# Side-chain swaps in a minibinder against ppk18

The target is the response regulatory domain of the *Schizosaccharomyces pombe* serine/threonine-protein kinase ppk18.

Target sequence: KALICVSKLNLFSELIKLLKSYKFQVSIVTDEDKMLRTLMADEKFSIIFLQLDLTRVSGVSILKIVRSSNCANRNTPAIALTPTRIDINAAIPRMFDGRLYLPINAFLLRGYIARLC

Starting binder: NKGASIASLFLDLLRELASSRPSSRRFLRYIFDDSDEPLTPGEEREFQRFLAEVQRRARERAAQ

Structure prediction before any mutation:
Amino acid sequence: KALICVSKLNLFSELIKLLKSYKFQVSIVTDEDKMLRTLMADEKFSIIFLQLDLTRVSGVSILKIVRSSNCANRNTPAIALTPTRIDINAAIPRMFDGRLYLPINAFLLRGYIARLC
Amino acid sequence: NKGASIASLFLDLLRELASSRPSSRRFLRYIFDDSDEPLTPGEEREFQRFLAEVQRRARERAAQ
């Protein structure tokens, strides 16, 4: 099971397609309030893809809450999504296990899945 | 209060921080500031307890 938390689904259609080709069940949440509710519920995901630059709250803020909550996803691997490569040399936030830019690099994604799942 | 307008867990957390607890104000900064600095183990335990209380209150409101 994979959870995708993004504000604009159409930008991440290739990510969805790749995950489905790897036999993941894919759950998608675009409502920023629902993202936190979903992650703190009892459903455990194998991996989370979480957009950093959301409109009302940052992806970092969401992950900080999840990592400190007593929930099934407290330790679930999390990959930061940034829709552009403007800051390709910027460090990823330390709480994330990896990062992906658009266009999705299938080899990098496969590497994360192999290492983190 | 019946029918309270609770839009989200974040709004509940924000309102409680604004109204009541000086020690919880740092958790608001931790959540919303772009600091990559981790909490100490003691701060982490306090944050965990704080979030558990917020979640408990949110569940109670959802059950009403």
């Amino acid at each position: 099971k994979a959870l995708i938390c993004v504000s604009k689904l159409n930008l991440f259609s290739e990510l969805i397609k790749l995950l489905k080709s790897y036999k993941f069940q894919v759950s998608i949440v675009t409502d920023e309030d629902k993202m936190l509710r979903t992650l703190m519920a009892d459903e455990k995901f194998s991996i989370i893809f979480l957009q950093l630059d959301l409109t009302r709250v940052s992806g970092v803020s969401i992950l900080k809450i999840v990592r400190s909550s007593n929930c099934a996803n407290r330790n679930t691997p999390a990959i930061a999504l940034t829709p552009t490569r403007i800051d390709i040399n910027a460090a990823i936030p330390r709480m994330f296990d990896g990062r992906l830019y658009l266009p999705i690099n299938a080899f990098l994604l496969r590497g994360y899945i192999a290492r983190l799942c | 209060n019946k029918g309270a307008s609770i839009a989200s867990l974040f709004l509940d957390l924000l309102r409680e921080l604004a109204s009541s607890r000086p020690s919880s104000r740092r958790f608001l900064r931790y959540i919303f500031d772009d600091s990559d600095e981790p909490l100490t183990p003691g701060e982490e335990r306090e944050f965990q307890r704080f979030l558990a209380e917020v979640q408990r209150r949110a569940r109670e409101r959802a059950a009403q």

Every structure and binding outcome described here is computed rather than measured.

## Lys2Pro + Tyr30Trp

The binder's loop residue Lys2 has no stable target contact, while Tyr30, in helix 2, lies against target Lys64 and forms a backbone hydrogen bond with it. With both swaps, the binder is predicted to bind less strongly. No reliable pose emerges to explain why, and the starting design remains the running best.

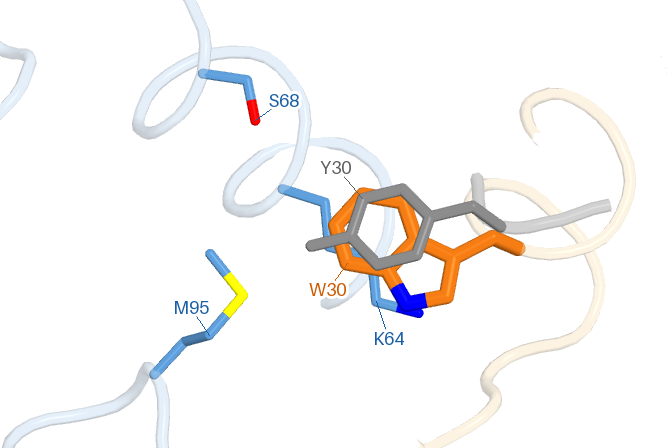
Tyr30Trp near target Lys64, Ser68 and Met95, with the old side chain gray, the new orange and the target blue. The close-ups each come from a single predicted structure, whose polar contacts are dashed; some don't hold up in repeat predictions, and the text doesn't count them.

## Gln48Glu

Gln48, in binder helix 3, rests against target Ser68. Compared with the running best, Gln48Glu produces equivalent predicted binding and is not kept. Glu48 forms a salt bridge with target Arg74, perhaps offset by binder Glu44 losing its hydrogen bond to Ser68.

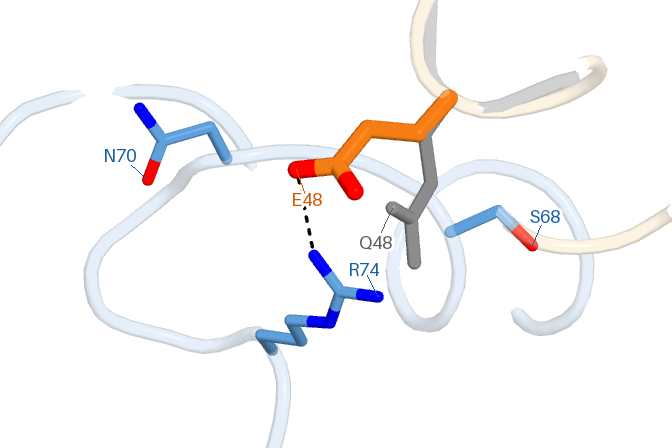
Gln48Glu with target Ser68, Asn70 and Arg74.

## Ala7Leu + Ser8Gly

In binder helix 1, Ala7 grazes target Asp33 and Ser8 hydrogen-bonds to it. For predicted binding, the pair is beneficial and is carried forward.

In a shifted pose, Leu7 contacts target Glu32, Asp33, Leu36, Arg56 and Val57, while Gly8 only brushes Arg56. The backbones of binder Ile6 and Leu7 both hydrogen-bond to target Asp33. Leucine plausibly fills space that alanine left empty, although neither swap is tested alone.

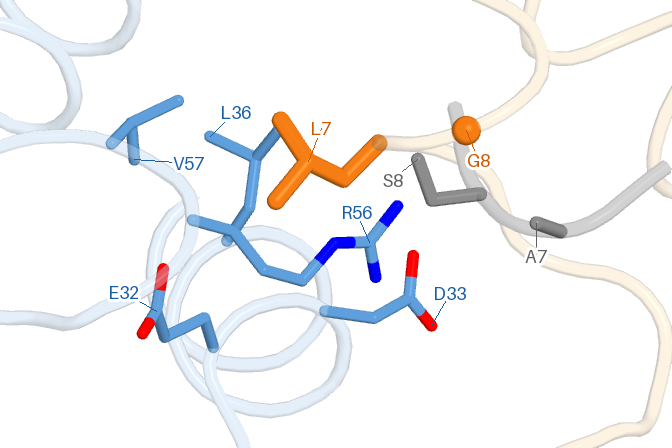
Ala7Leu + Ser8Gly, with the old binder overlaid on the new pose, beside target Glu32, Asp33, Leu36, Arg56 and Val57.

## Ile6Phe

Besides its backbone bond, binder Ile6 touches target Arg37. With Ile6Phe in place, the binder is predicted to outperform the running best, which it replaces. Phe6 keeps both contacts and also reaches target Leu36 and Met40, probably burying more of that helix's hydrophobic face.

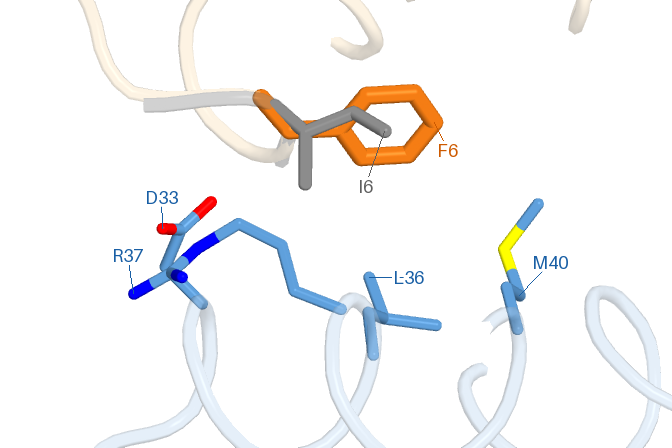
Ile6Phe with target Asp33, Leu36, Arg37 and Met40.

## Ser5Arg + Leu7Tyr

The binder's loop residue Ser5 skims target Asp33 and Arg56, both also contacted by Leu7. If the binder takes on these swaps, its engagement is expected to be severely impaired, so both are dropped.

The pose shifts: Arg5 finds no lasting partner, Tyr7 retains only target Leu36, and binder Phe6 loses target Asp33, Leu36 and Arg37 contacts. Repulsion from Arg56, tyrosine's bulk, or both may be responsible.

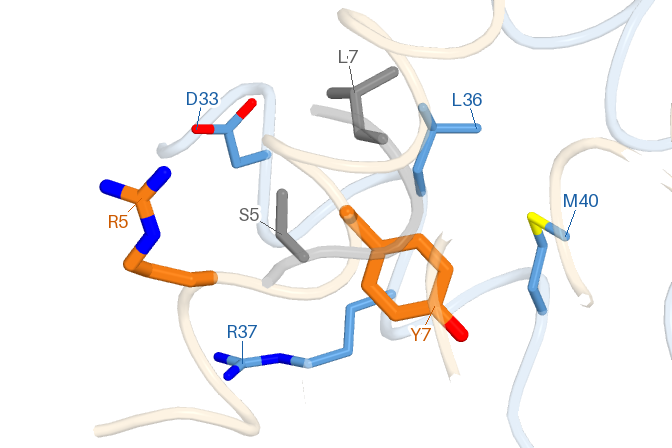
Ser5Arg + Leu7Tyr, with the old binder overlaid on the new pose, beside target Asp33, Leu36, Arg37 and Met40.

## Tyr30Trp + Phe47Leu

Binder Tyr30 now hydrogen-bonds to target Ser68 as well as holding Lys64, and Phe47, in helix 3, covers target Ile65 and Ser68. This mutant's modelled grip is looser than before, and it is set aside.

Trp30 keeps Lys64 but lacks the Ser68 bond, the smaller Leu47 misses Ile65, and binder helix 1 loses its backbone bonds to target Asp33. Both mutants containing Trp30 fare worse, which casts suspicion on it without isolating it.

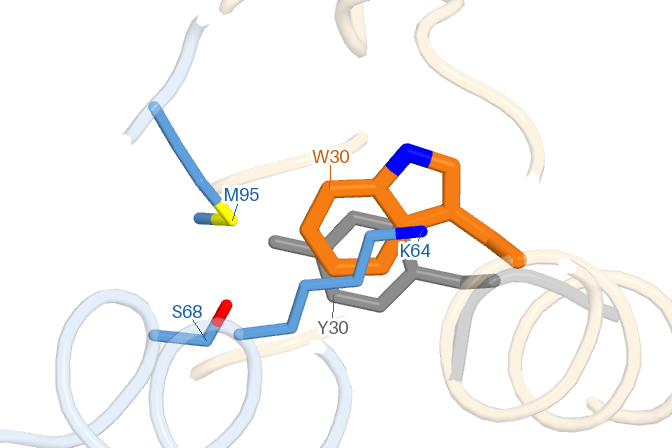
Tyr30Trp with target Lys64, Ser68 and Met95.

## Phe6Thr + Asp33Trp

Binder Phe6 spans target Leu36, Arg37 and Met40, while the binder's own Asp33, in a loop, makes a backbone hydrogen bond to target Lys64. So edited, the binder is predicted to bind far less strongly, and the running best stands.

Trp33 preserves its backbone bond, but Thr6 merely grazes target Asp33, and binder Leu7 loses target Leu36 and Arg56. Threonine seems too small and polar here, though the loop swap may contribute.

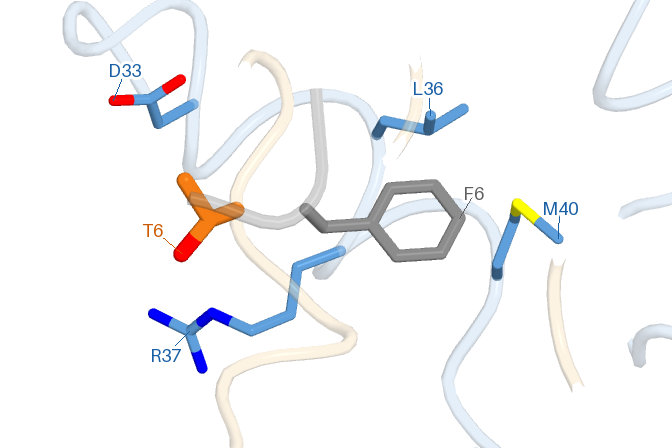
Phe6Thr with target Asp33, Leu36, Arg37 and Met40.

## Glu44Arg + Gln48Arg

In binder helix 3, Glu44 touches target Ser68 and forms a salt bridge with Arg74; Gln48 hydrogen-bonds to the Ser68 backbone and touches target Ser69. Against the running best, the pair produces much looser computed binding and is discarded. Arg44 has no stable contact and Arg48 sits near target Arg74, suggesting that repulsion has replaced attraction.

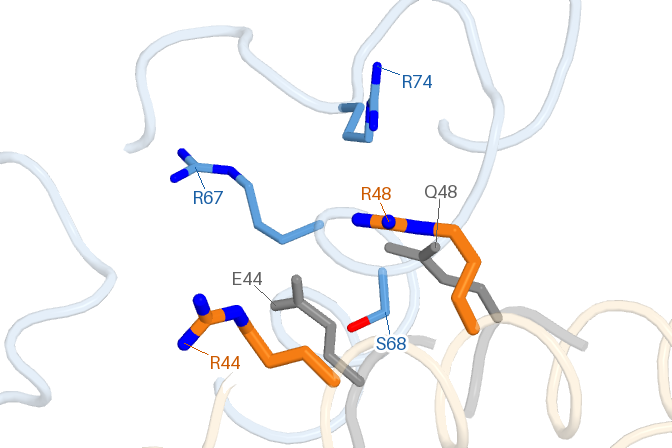
Glu44Arg + Gln48Arg, with the old binder overlaid on the new pose, beside target Arg67, Ser68 and Arg74.

## Ser5Asp + Tyr30His

Binder Ser5 still only skims target Asp33 and Arg56, while Tyr30 engages target Lys64 and Ser68. The swaps are beneficial for predicted binding, and both join the running best.

Asp5 forms a salt bridge with Arg56, which may outweigh its closeness to the like-charged target Asp33. His30 no longer lies against Lys64 but keeps both hydrogen bonds. The salt bridge is an appealing explanation, but this mutant cannot separate the two swaps.

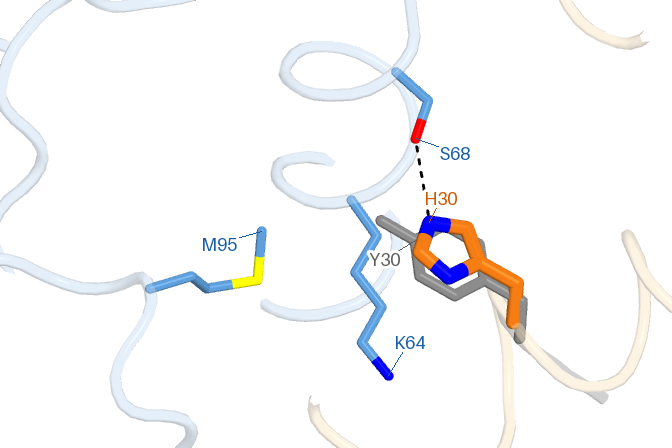
Tyr30His with target Lys64, Ser68 and Met95.

## Phe6Leu

Binder Phe6 lies across target Leu36, Arg37 and Met40, with its backbone bonded to target Asp33. With Phe6Leu in place, the binder matches the running best in prediction, and Phe6 stays. Leu6 keeps all these contacts except Met40, so an aromatic ring appears dispensable.

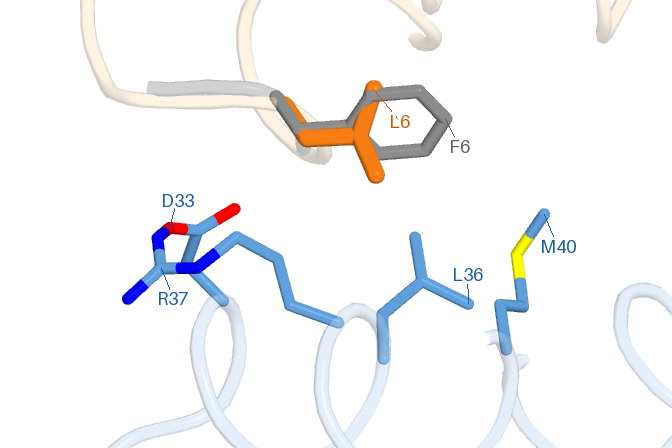
Phe6Leu with target Asp33, Leu36, Arg37 and Met40.

## Arg45Val

Arg45, in binder helix 3, has no lasting contact with the target. If the binder takes on Arg45Val, its engagement is expected to be preserved; the swap is not adopted. Val45 also lacks a partner, which probably explains the tolerance, although binder Glu44 slips off target Ser68.

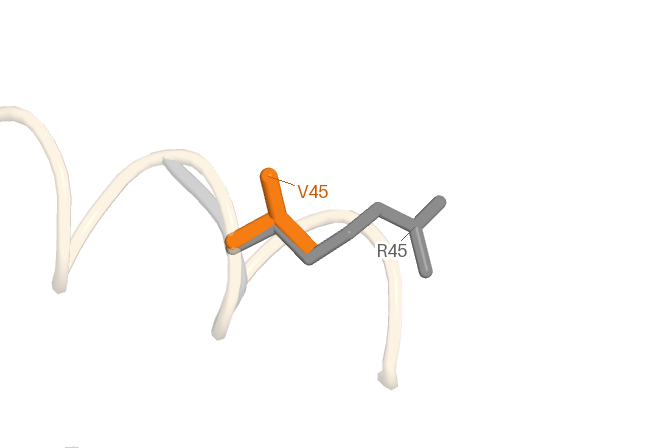
Arg45Val, with no target residue near enough to draw.

## Phe6Tyr + His30Thr

Binder Phe6 contacts the target helix from Asp33 to Met40, and His30 bonds to target Lys64 and Ser68. This mutant's predicted grip is far looser than before, so it is dropped.

Tyr6 retains only target Arg37, Thr30 keeps only its backbone bond to Lys64, and binder Leu7 loses its bond to target Asp33. The added hydroxyl may suit the hydrophobic patch poorly, and threonine may be too short to reach Ser68.

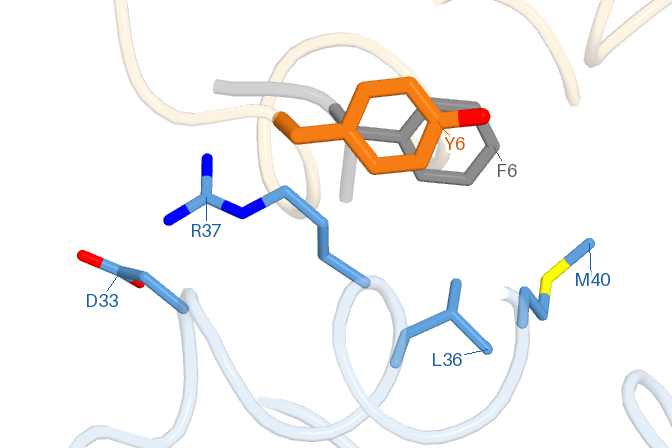
Phe6Tyr with target Asp33, Leu36, Arg37 and Met40.

## Asp5Tyr

Binder Asp5 touches target Asp33 and pairs with target Arg56. With tyrosine there, the binder is predicted to bind far less strongly, and Asp5 stays. Tyr5 only brushes Asp33 and cannot form the salt bridge. This single swap supports a role for that charge pair, though tyrosine's bulk could add its own cost.

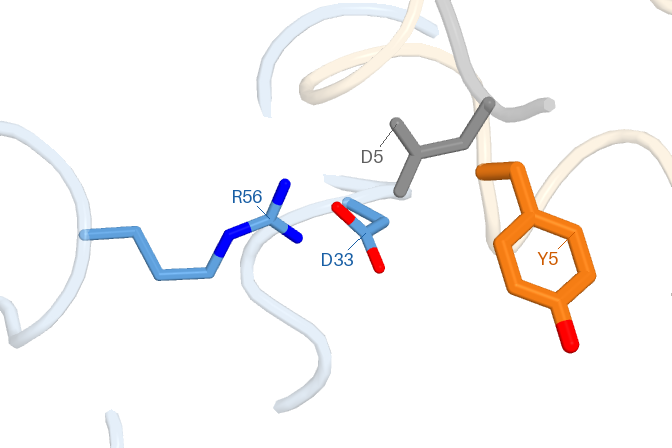
Asp5Tyr with target Asp33 and Arg56.

## Leu51Ser

Leu51, in binder helix 3, nestles against target Met40 and Ser69. Compared with the running best, Leu51Ser produces much looser predicted binding and is rejected.

Ser51 instead touches and hydrogen-bonds to target Ser68, while binder His30 loses its own bond there and binder Phe32 leaves target Val57. A new polar contact apparently cannot replace leucine's hydrophobic bulk.

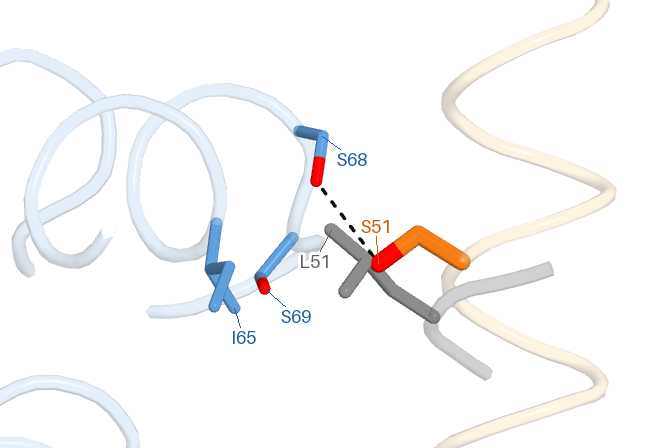
Leu51Ser, with the old binder overlaid on the new pose, beside target Ile65, Ser68 and Ser69.

## Phe6Met

The ring of binder Phe6 meets target Leu36, Arg37 and Met40. For computed binding, Phe6Met is neutral and is not retained. Like leucine, Met6 keeps Leu36, Arg37 and the backbone bond but misses Met40. Reaching Leu36, which the original isoleucine did not, may be what matters.

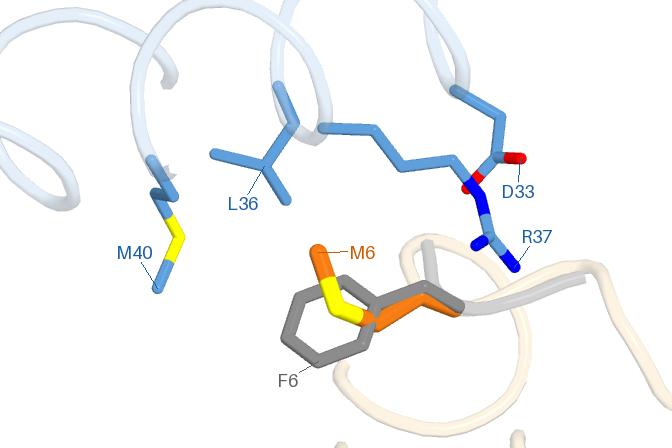
Phe6Met with target Asp33, Leu36, Arg37 and Met40.

## Asp36Leu + Glu44Lys

The binder's loop residue Asp36 hydrogen-bonds to the backbone of target Arg94, and Glu44 pairs with target Arg74. With both swaps in place, the binder is predicted to underperform the running best, and neither is kept.

Binder Leu36 contacts target Ala91, Arg94 and Met95, while Lys44 only grazes target Arg67 and Ser68. The lost salt bridge and hydrogen bond probably outweigh the added packing.

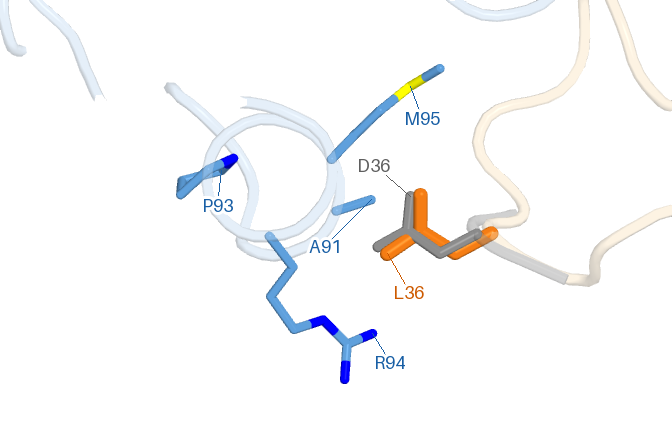
Asp36Leu with target Ala91, Pro93, Arg94 and Met95.

## Ser5Asp + Ile6Phe + Ala7Leu + Ser8Gly + Tyr30His

The best design overall carries these five swaps. Its interface is modelled with confidence, and its predicted binding is far better than the starting binder's.

Final binder: NKGADFLGLFLDLLRELASSRPSSRRFLRHIFDDSDEPLTPGEEREFQRFLAEVQRRARERAAQ

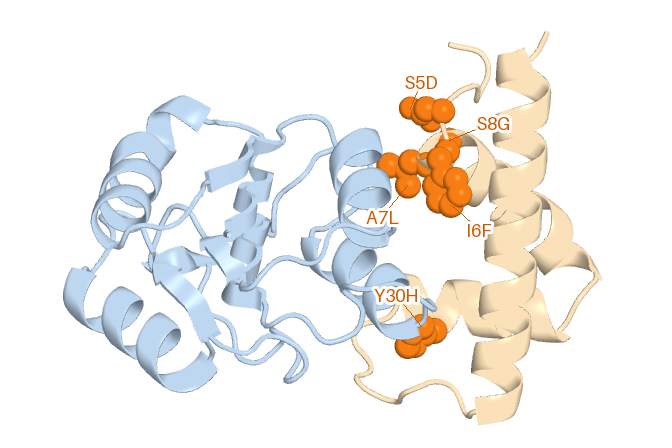
The final complex, with the target pale blue, the binder pale orange and the changed side chains as orange spheres.

The predictions favor aspartate at binder position 5, facing target Arg56, and a sizeable nonpolar residue at 6 (phenylalanine, leucine or methionine) against target Leu36 and Arg37. Leu7, introduced alongside Gly8, extends this patch to target Val57. Position 30 appears to suit a side chain that hydrogen-bonds to target Ser68, such as histidine or tyrosine. On helix 3, they favor acidic Glu44 opposite target Arg74, Phe47 over target Ile65 and hydrophobic Leu51 beside target Met40.

The clearest swaps to avoid are Asp5Tyr and Leu51Ser. Paired swaps also argue, less decisively, against positive charge at binder positions 5, 44 and 48, threonine or tyrosine at 6, tyrosine at 7, and tryptophan or threonine at 30.